# An antibody interface on an Actinidia rufa lipid transport superfamily protein

The target was a polyketide cyclase/dehydrase and lipid transport superfamily protein from Actinidia rufa, possibly a single domain of it. The site lay mostly on beta strands and neighboring loops.

Target sequence: MAEATPVRWTGTVTAKVESFSRAQVWPYLEDFGGLYKIDPLADISYALEGVYGQPGLIRFCAASTTTETGETKILWFHEKLLAMDPTTYSYNYEVLENNVGFTYCKSSFKVVPIDGDEALGSQIEWTYVSDPFEGKTPDHFVRLFQHQSPSHGKEY

Starting antibody Fv: VH: EVQLVESGGGLVQPGGSLRLSCVASGFTFSIHEMNWVRQAPGKGLEWLSYISSEEYIIYYADSVKGRFTISRDNAKNSMYLQMNSLRAEDTAVYYCVRDKDYLIDDDDDDDGESWGQGTLVTVSS VL: DIVMTQSPLSLPVTPGEPASISCRSSQSLQRNRIILFDWYLQKPGQSPQLLIYLASNRDSGVPDRFSGSGSGTDFTLKISRVEAEDVGVYYCMQRFPRSTFGQGTRLEIK

The two are predicted to dock like this:
């Protein structure tokens, strides 16, 4: 049976954490279930299954939004930790069940110095590889997940 | 129209086994979280088990953990409950339940919570 | 597991008058902006139906005489004017992660 390789969207979104070293930022990302502590758009995040810090750990993440009619909608994800490397301040995960429409999505977070200079602070790089959403473009996908951006996503 | 049809209920002796089935139609079964809930005659509702759409997450109530196994076959639009070591207190109507989907997109799909009509299990010697 | 305690367990009501049902959870159900709490109605001879979700949102087709309120551990379902079709057993339920139901409140017409 021939394998069909889908066209994948890839990209990187960054957010600056000025005046904080990578060692100061990393513990917030290392806590896989504690995403709500660093992501202002996350309402819920917690570990569901697995062992803290080890591959196979699954987290639940959710955010609420309000429709034009005042109805509350919940975006949610189950995400599985694939690998974590404290020496490079990075981890990889994949999206499992979700109600947003993801089918294949693997992502990573990495903490790097701003412009290579730890004195300026750190930045969090979110990198993704995802199947396209039907009828959408990569720009639409990036805007959907700009949770690390200083811009206010709900305004759009 | 969303439909959930349970089957496999019946009379069984204590210590016996029974397998319940739930066949779904009218929606995309493979993306929905599913549950089993039971109601003993004249009693309240008791949640029993949850299964995520791709089976990564499965939960059981303490009352059935170790005796009951939830499963699904998304190709057949079906969910199952294997019930072993049955007891008199397992006598109940068993409901197949599709969770409400809080999804923001896809205005064409029904996102409401749906319950089947239930199937009766009687555990009696 | 989170214990859900309803009161009253039996609620006789005169048609046209208001009714109120309380539910208390053993732990907070508040998760920032999200409250993992629902109300259900089971009419005689029927399967249960979702009535209110996330504490205060009416499900599709639910009349506006039903309203839900509360946060933390204390929740209330109100019916502004009870009608004959409202007869049944009302259940509160928490959704996380192992759902649990309250004992039920039987609403009857006096």
């Amino acid at each position: 049976m021939a394998e069909a390789t889908p066209v994948r969207w890839t990209g990187t979104v960054t957010a600056k954490v000025e005046s904080f070293s990578r060692a100061q930022v990393w513990p917030y990302l290392e806590d896989f279930g504690g995403l709500y502590k660093i992501d202002p758009l996350a309402d819920i995040s917690y570990a569901l299954e697995g062992v803290y810090g080890q591959p196979g750990l699954i987290r639940f993440c959710a955010a609420s939004t309000t429709t034009e009619t005042g109805e509350t909608k919940i975006l949610w994800f189950h995400e599985k930790l694939l690998a974590m490397d404290p020496t490079t301040y990075s981890y990889n995960y994949e999206v499992l069940e979700n109600n947003v429409g993801f089918t294949y999505c693997k992502s990573s977070f990495k903490v790097v110095p701003i412009d290579g200079d730890e004195a300026l602070g750190s930045q969090i790089e979110w990198t993704y590889v995802s199947d396209p959403f039907e009828g959408k473009t990569p720009d639409h996908f990036v805007r959907l997940f700009q949770h690390q951006s200083p811009s206010h996503g709900k305004e759009y | 129209e969303v439909q959930l049809v349970e089957s496999g209920g019946g009379l069984v002796q204590p210590g016996g086994s029974l397998r319940l089935s739930c066949v779904a139609s009218g929606f995309t079964f493979s993306i929905h979280e599913m549950n089993w809930v039971r109601q003993a005659p004249g009693k309240g509702l008791e949640w029993l088990s949850y299964i995520s759409s791709e089976e990564y997450i499965i939960y059981y109530a303490d009352s059935v953990k170790g005796r009951f196994t939830i499963s699904r076959d998304n190709a057949k639009n079906s969910m199952y409950l294997q019930m072993n070591s049955l007891r008199a207190e397992d006598t109940a109507v068993y409901y197949c339940v599709r969770d409400k989907d809080y999804l923001i997109d896809d205005d064409d799909d029904d996102d409401g919570e749906s319950w089947g009509q239930g199937t009766l299990v009687t555990v009696s010697s | 597991d989170i214990v859900m305690t309803q009161s009253p367990l039996s609620l006789p009501v005169t048609p046209g008058e208001p009714a109120s049902i309380s539910c208390r959870s053993s732990q907070s159900l508040q998760r920032n902006r999200i409250i993992l709490f629902d109300w259900y109605l089971q009419k005689p001879g029927q399967s249960p139906q979702l009535l209110i979700y996330l504490a205060s949102n009416r499900d599709s087709g639910v009349p506006d005489r039903f309203s839900g309120s509360g946060s933390g551990t204390d929740f209330t379902l109100k019916i502004s004017r009870v009608e004959a079709e409202d007869v049944g057993v009302y259940y509160c339920m928490q959704r996380f992660p192992r759902s649990t139901f309250g004992q039920g409140t039987r609403l009857e017409i006096k």

Residues marked HC (heavy chain) or LC (light chain) belong to the binder, numbered sequentially along each chain; unmarked residues belong to the target. Each candidate was built from and compared with the reference, the best design so far. All structures and binding effects were computed, and none was tested experimentally.

## The strand surface around Tyr46 and His78

The first candidate carried LC F96V, replacing a CDR-L3 ring that rested on Tyr46. As a result, predicted affinity fell sharply. No reliable pose emerged; valine was probably too short to replace the aromatic contact.

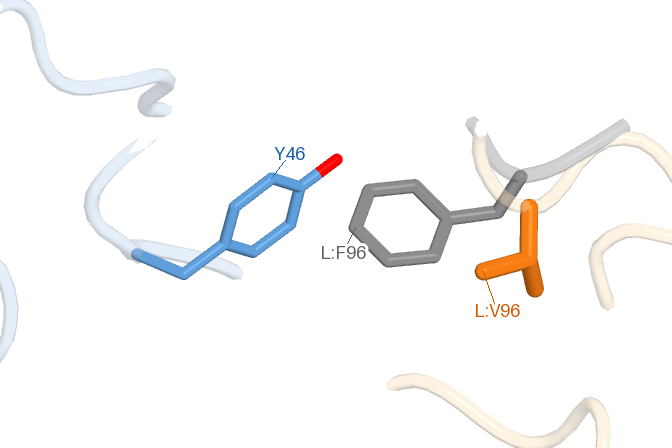
LC F96V laid onto the earlier pose near Tyr46, with the old side chain gray, the new one orange and target residues blue. Here and below, any dashes link polar atoms that lie close in one sampled model; the text counts only contacts that most of the models share.

HC I57V shortened a CDR-H2 side chain touching Leu48, Glu49, Ile58 and His78. Once it was introduced, the antibody became a tighter binder in the model, and this candidate became the reference. Valine kept only Leu48 and His78, so contacts alone did not explain the gain.

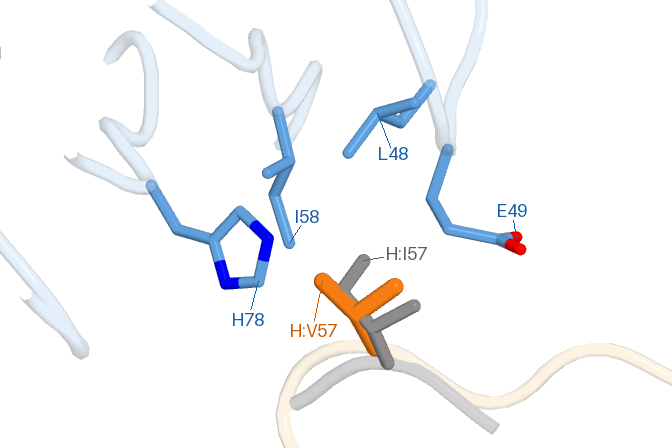
HC I57V with Leu48, Glu49, Ile58 and His78.

## The acidic patches at Asp43 and Glu97

The next candidate combined HC E55Y, HC I104D and LC R33E. HC Glu55 had bonded to Glu97 through its backbone, HC Ile104 grazed Lys73, and LC Arg33 had formed a salt bridge with Asp43 and a hydrogen bond with Ser64. Per the model, the set probably impaired recognition severely. The pose was uncertain; placing an acid beside Asp43 was one plausible cause.

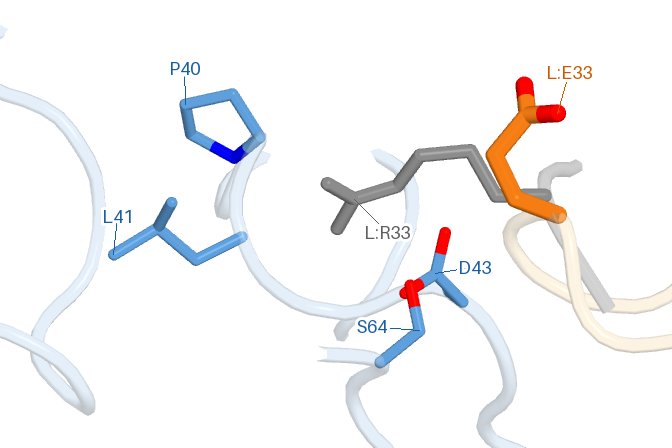
LC R33E laid onto the earlier pose near Asp43 and Ser64.

HC Y56M, HC I104Q and LC P97V changed residues that had met Leu96 and Glu97, brushed Lys73, and rested on Tyr46, respectively. Given these edits, predicted binding dropped steeply. Without a dependable pose the cause was unclear, though losing proline might have loosened CDR-L3.

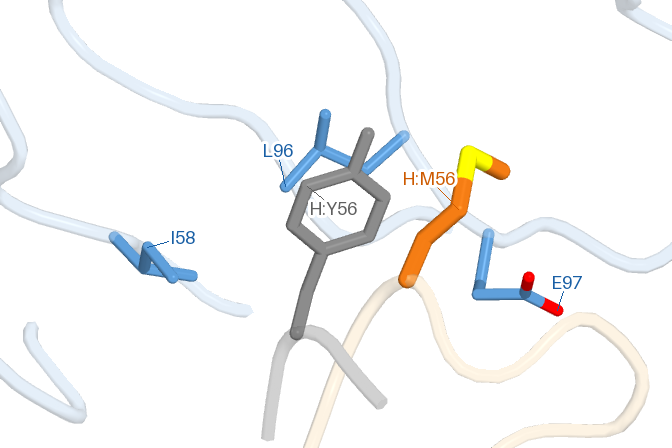
HC Y56M with Ile58, Leu96 and Glu97.

HC E54D, LC R33G and LC L36I altered contacts with Glu97, with Asp43 and Ser64, and with Ile44, respectively. Our calculations indicated that they strongly disfavored complex formation. No convincing arrangement was found. Glycine could not supply the Asp43 salt bridge, although the other edits might also have mattered.

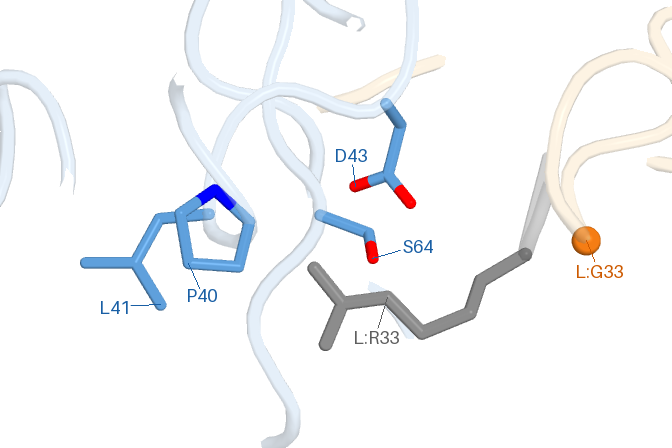
LC R33G laid onto the earlier pose near Asp43 and Ser64.

HC Y56R came with LC R31Q and LC N32K in CDR-L1. HC Tyr56 had lain against Leu96 and Glu97, LC Arg31 against Ile44, and LC Asn32 had bonded to the Asp43 backbone. Predicted affinity increased as a result, and all three edits entered the reference.

HC Arg56 kept the old contacts and added a salt bridge to Glu94. LC Gln31 bonded to the Ser45 backbone, and LC Lys32 to the backbones of Tyr36, Asp39 and Ala42. Lysine's charged amine suits clustered carbonyl oxygens, but any of the three could have driven the gain.

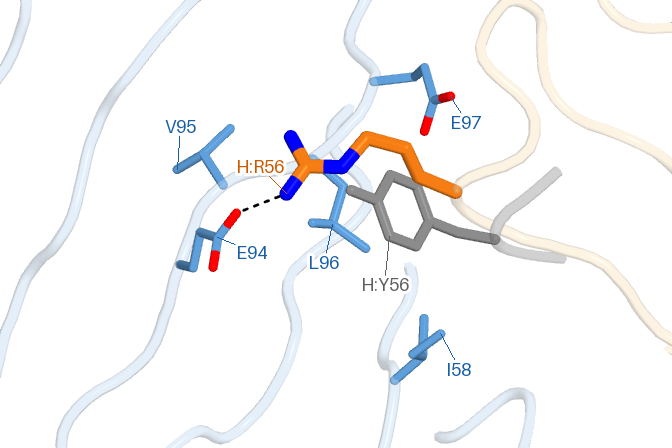
HC Y56R with Glu94, Leu96 and Glu97.

## The surface around Ile44 and Ile74

LC R33K, LC I34W and LC L54V followed. LC Arg33 had held Asp43 and Ser64, LC Ile34 had touched Asp43, Ile44, Ala62, Ala63, Ser64 and Ile74, and LC Leu54 had met Ile74. With these edits introduced, the antibody became a weaker binder in the model. Lysine lost the salt bridge, tryptophan lost Ala62 through Ser64, and valine made no lasting contact, suggesting a poorer fit overall.

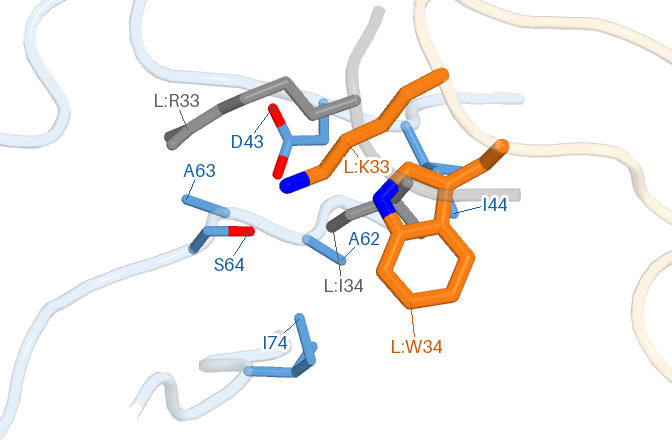
LC I34W and LC R33K with Asp43, Ile44, Ser64 and Ile74.

HC L103N replaced a CDR-H3 leucine lying against Leu75 and Asn99. Per the model, it probably left recognition intact, and the reference stayed. Asparagine lost Leu75 but bonded to the Asn99 backbone, apparently an even trade.

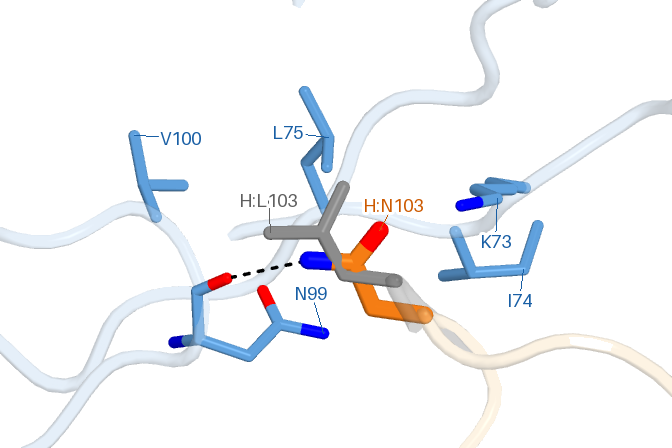
HC L103N with Leu75 and Asn99.

HC L103N then returned with LC L36W and LC N57E. Besides the same HC Leu103 contacts, LC Leu36 had touched Ile44 and Tyr46, while LC Asn57 skimmed Thr72. Given this combination, predicted binding rose, and it became the reference.

LC Trp36 reached Phe60 and hydrogen-bonded to Tyr46, while HC Asp105 gained a salt bridge to Lys73. Since HC L103N alone was neutral and LC Glu57 still only skimmed Thr72, the larger aromatic ring was the likeliest contributor, though it was never tested alone.

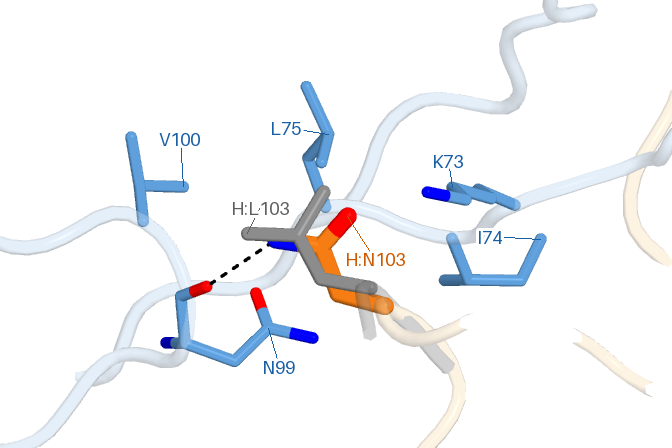
HC L103N with Lys73, Leu75 and Asn99.

## The target backbone at Asn99 and from Tyr36 to Ser45

HC N103R, LC Q31Y and LC R33K replaced residues bonded to the backbones of Asn99, Ser45 and Ser64, respectively. Our calculations indicated that they disfavored complex formation. All three bonds vanished, along with the salt bridges to Asp43 and Lys73. Keeping a positive charge at LC 33 apparently did not reproduce arginine's reach and geometry.

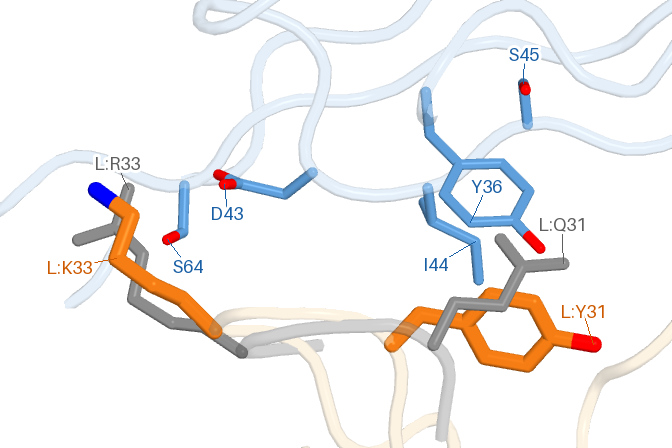
LC Q31Y and LC R33K with Tyr36, Asp43, Ser45 and Ser64.

HC Y59F, LC K32G and LC I34F came next. HC Tyr59 had touched Leu48 and Glu49, LC Lys32 had gripped the backbone around Asp39, and LC Ile34 had nestled between Ile44 and Ile74. As a result of the edits, predicted affinity decreased greatly. Glycine gave up the whole hydrogen-bond network, plausibly the main cost, while HC Phe59 lost Glu49 and LC Phe34 lost Asp43 and Ala63.

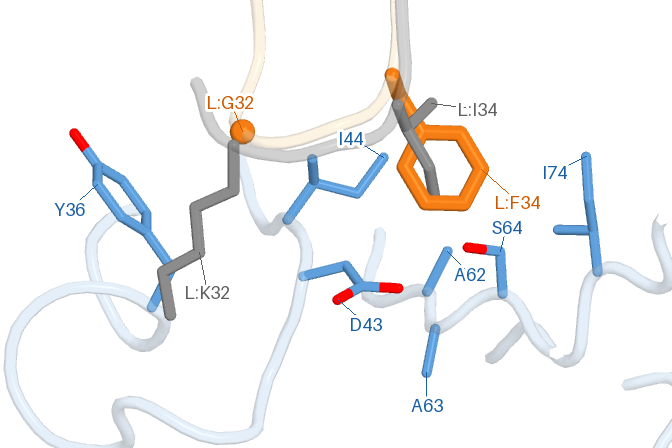
LC I34F and LC K32G with Tyr36, Asp43, Ile44 and Ile74.

## CDR-H2 against His78 and Glu97

HC S52T altered a serine hydrogen-bonded to Glu97. Once it was introduced, the antibody was predicted to bind neither more tightly nor more weakly, and the reference stood. Threonine kept the bond, so the extra methyl seemed tolerated.

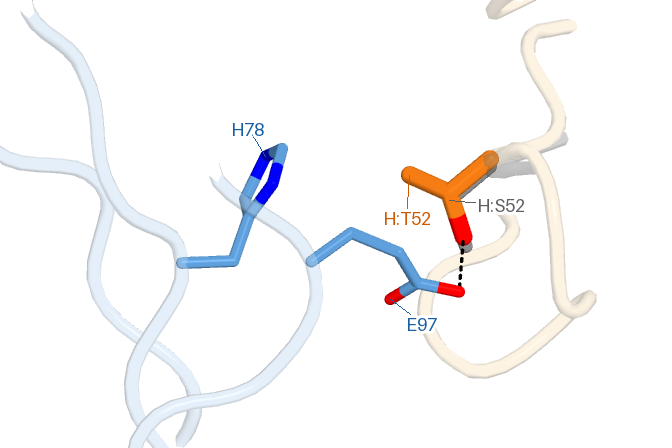
HC S52T with His78 and Glu97.

HC S53R, HC R56M and LC Q31I replaced residues that had grazed Glu97, paired with Glu94, and bonded to Ser45, respectively. Per the model, they probably impaired recognition badly. HC Arg53 reached Trp76 and the Asn98 backbone, but this apparently could not offset losing the Glu94 and Ser45 interactions to nonpolar side chains.

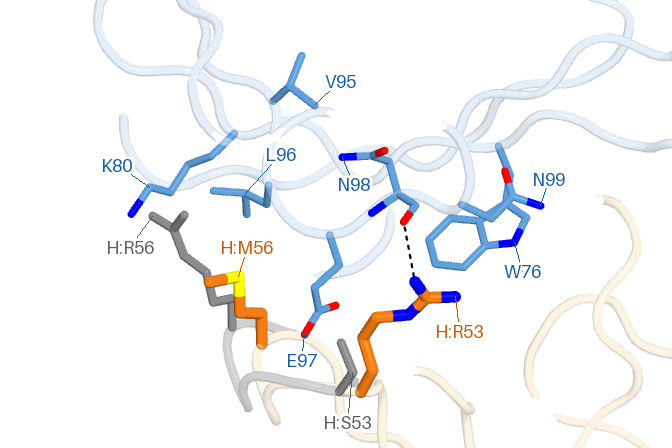
HC R56M and HC S53R with Trp76, Leu96, Glu97 and Asn98.

HC V57T put a hydroxyl on a side chain then touching Ile58 and His78. Given this edit, predicted binding dropped. Threonine bonded to His78 and met Leu96 but left Ile58, and HC Glu54 and HC Glu55 each lost a Glu97 contact. The new bond perhaps pulled the loop out of position.

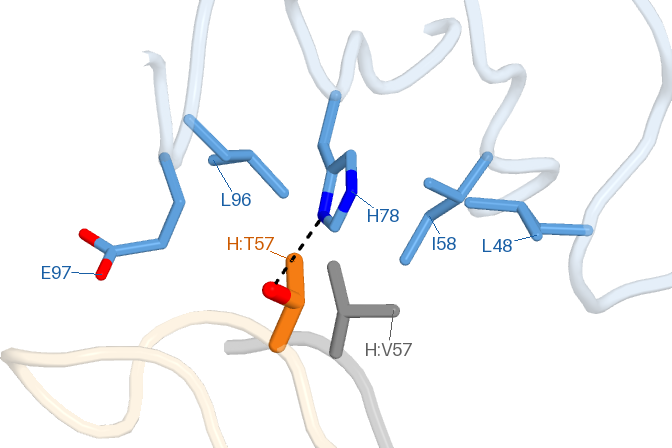
HC V57T with Ile58, His78, Leu96 and Glu97.

HC S52M, LC R33D and LC F96Y changed the partners of Glu97, of Asp43 and Ser64, and of Ile44 and Tyr46, respectively. Our calculations indicated that they heavily disfavored complex formation. Methionine lost the Glu97 hydrogen bond, aspartate faced the like charge of Asp43, and tyrosine lost Ile44. Each could have contributed.

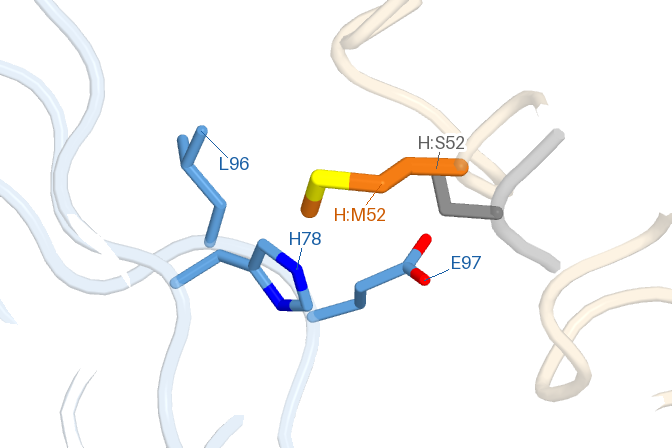
HC S52M with His78, Leu96 and Glu97.

## The interface as a whole

The best design carried HC Y56R, I57V and L103N with LC R31Q, N32K, L36W and N57E. It had a confidently modeled interface and far better predicted binding than the start.

Its sequence: VH: EVQLVESGGGLVQPGGSLRLSCVASGFTFSIHEMNWVRQAPGKGLEWLSYISSEERVIYYADSVKGRFTISRDNAKNSMYLQMNSLRAEDTAVYYCVRDKDYNIDDDDDDDGESWGQGTLVTVSS VL: DIVMTQSPLSLPVTPGEPASISCRSSQSLQQKRIIWFDWYLQKPGQSPQLLIYLASERDSGVPDRFSGSGSGTDFTLKISRVEAEDVGVYYCMQRFPRSTFGQGTRLEIK

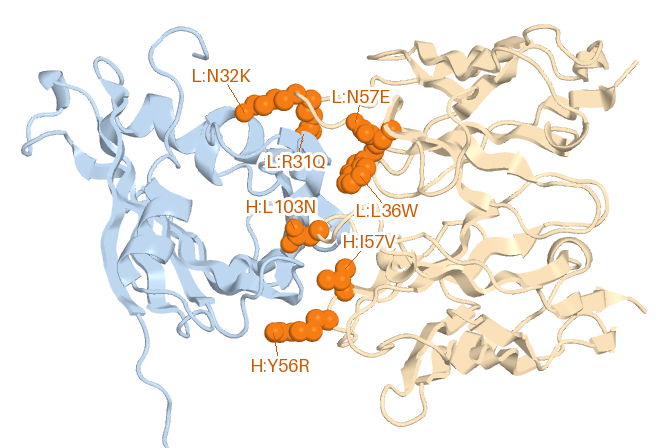
The whole final complex, with the target pale blue, the binder pale orange and side chains differing from the start as orange spheres.

The predictions favored positive side chains at the acidic patches, LC Arg33 for Asp43 and HC Arg56 for Glu94, with LC Gln31 and LC Lys32 bonding to exposed backbone. They favored aromatic LC Trp36 and LC Phe96 around Tyr46, and branched nonpolar LC Ile34 and HC Val57 on the strands. Serine or threonine suited HC 52 beside Glu97, and leucine or asparagine suited HC 103.

Single edits argued against valine at LC 96 and threonine at HC 57. Combined edits, with less certainty about each position, argued against replacing LC Arg33 even with lysine, placing aromatics at LC 34, or removing the polar side chains at LC 31, LC 32 and HC 56.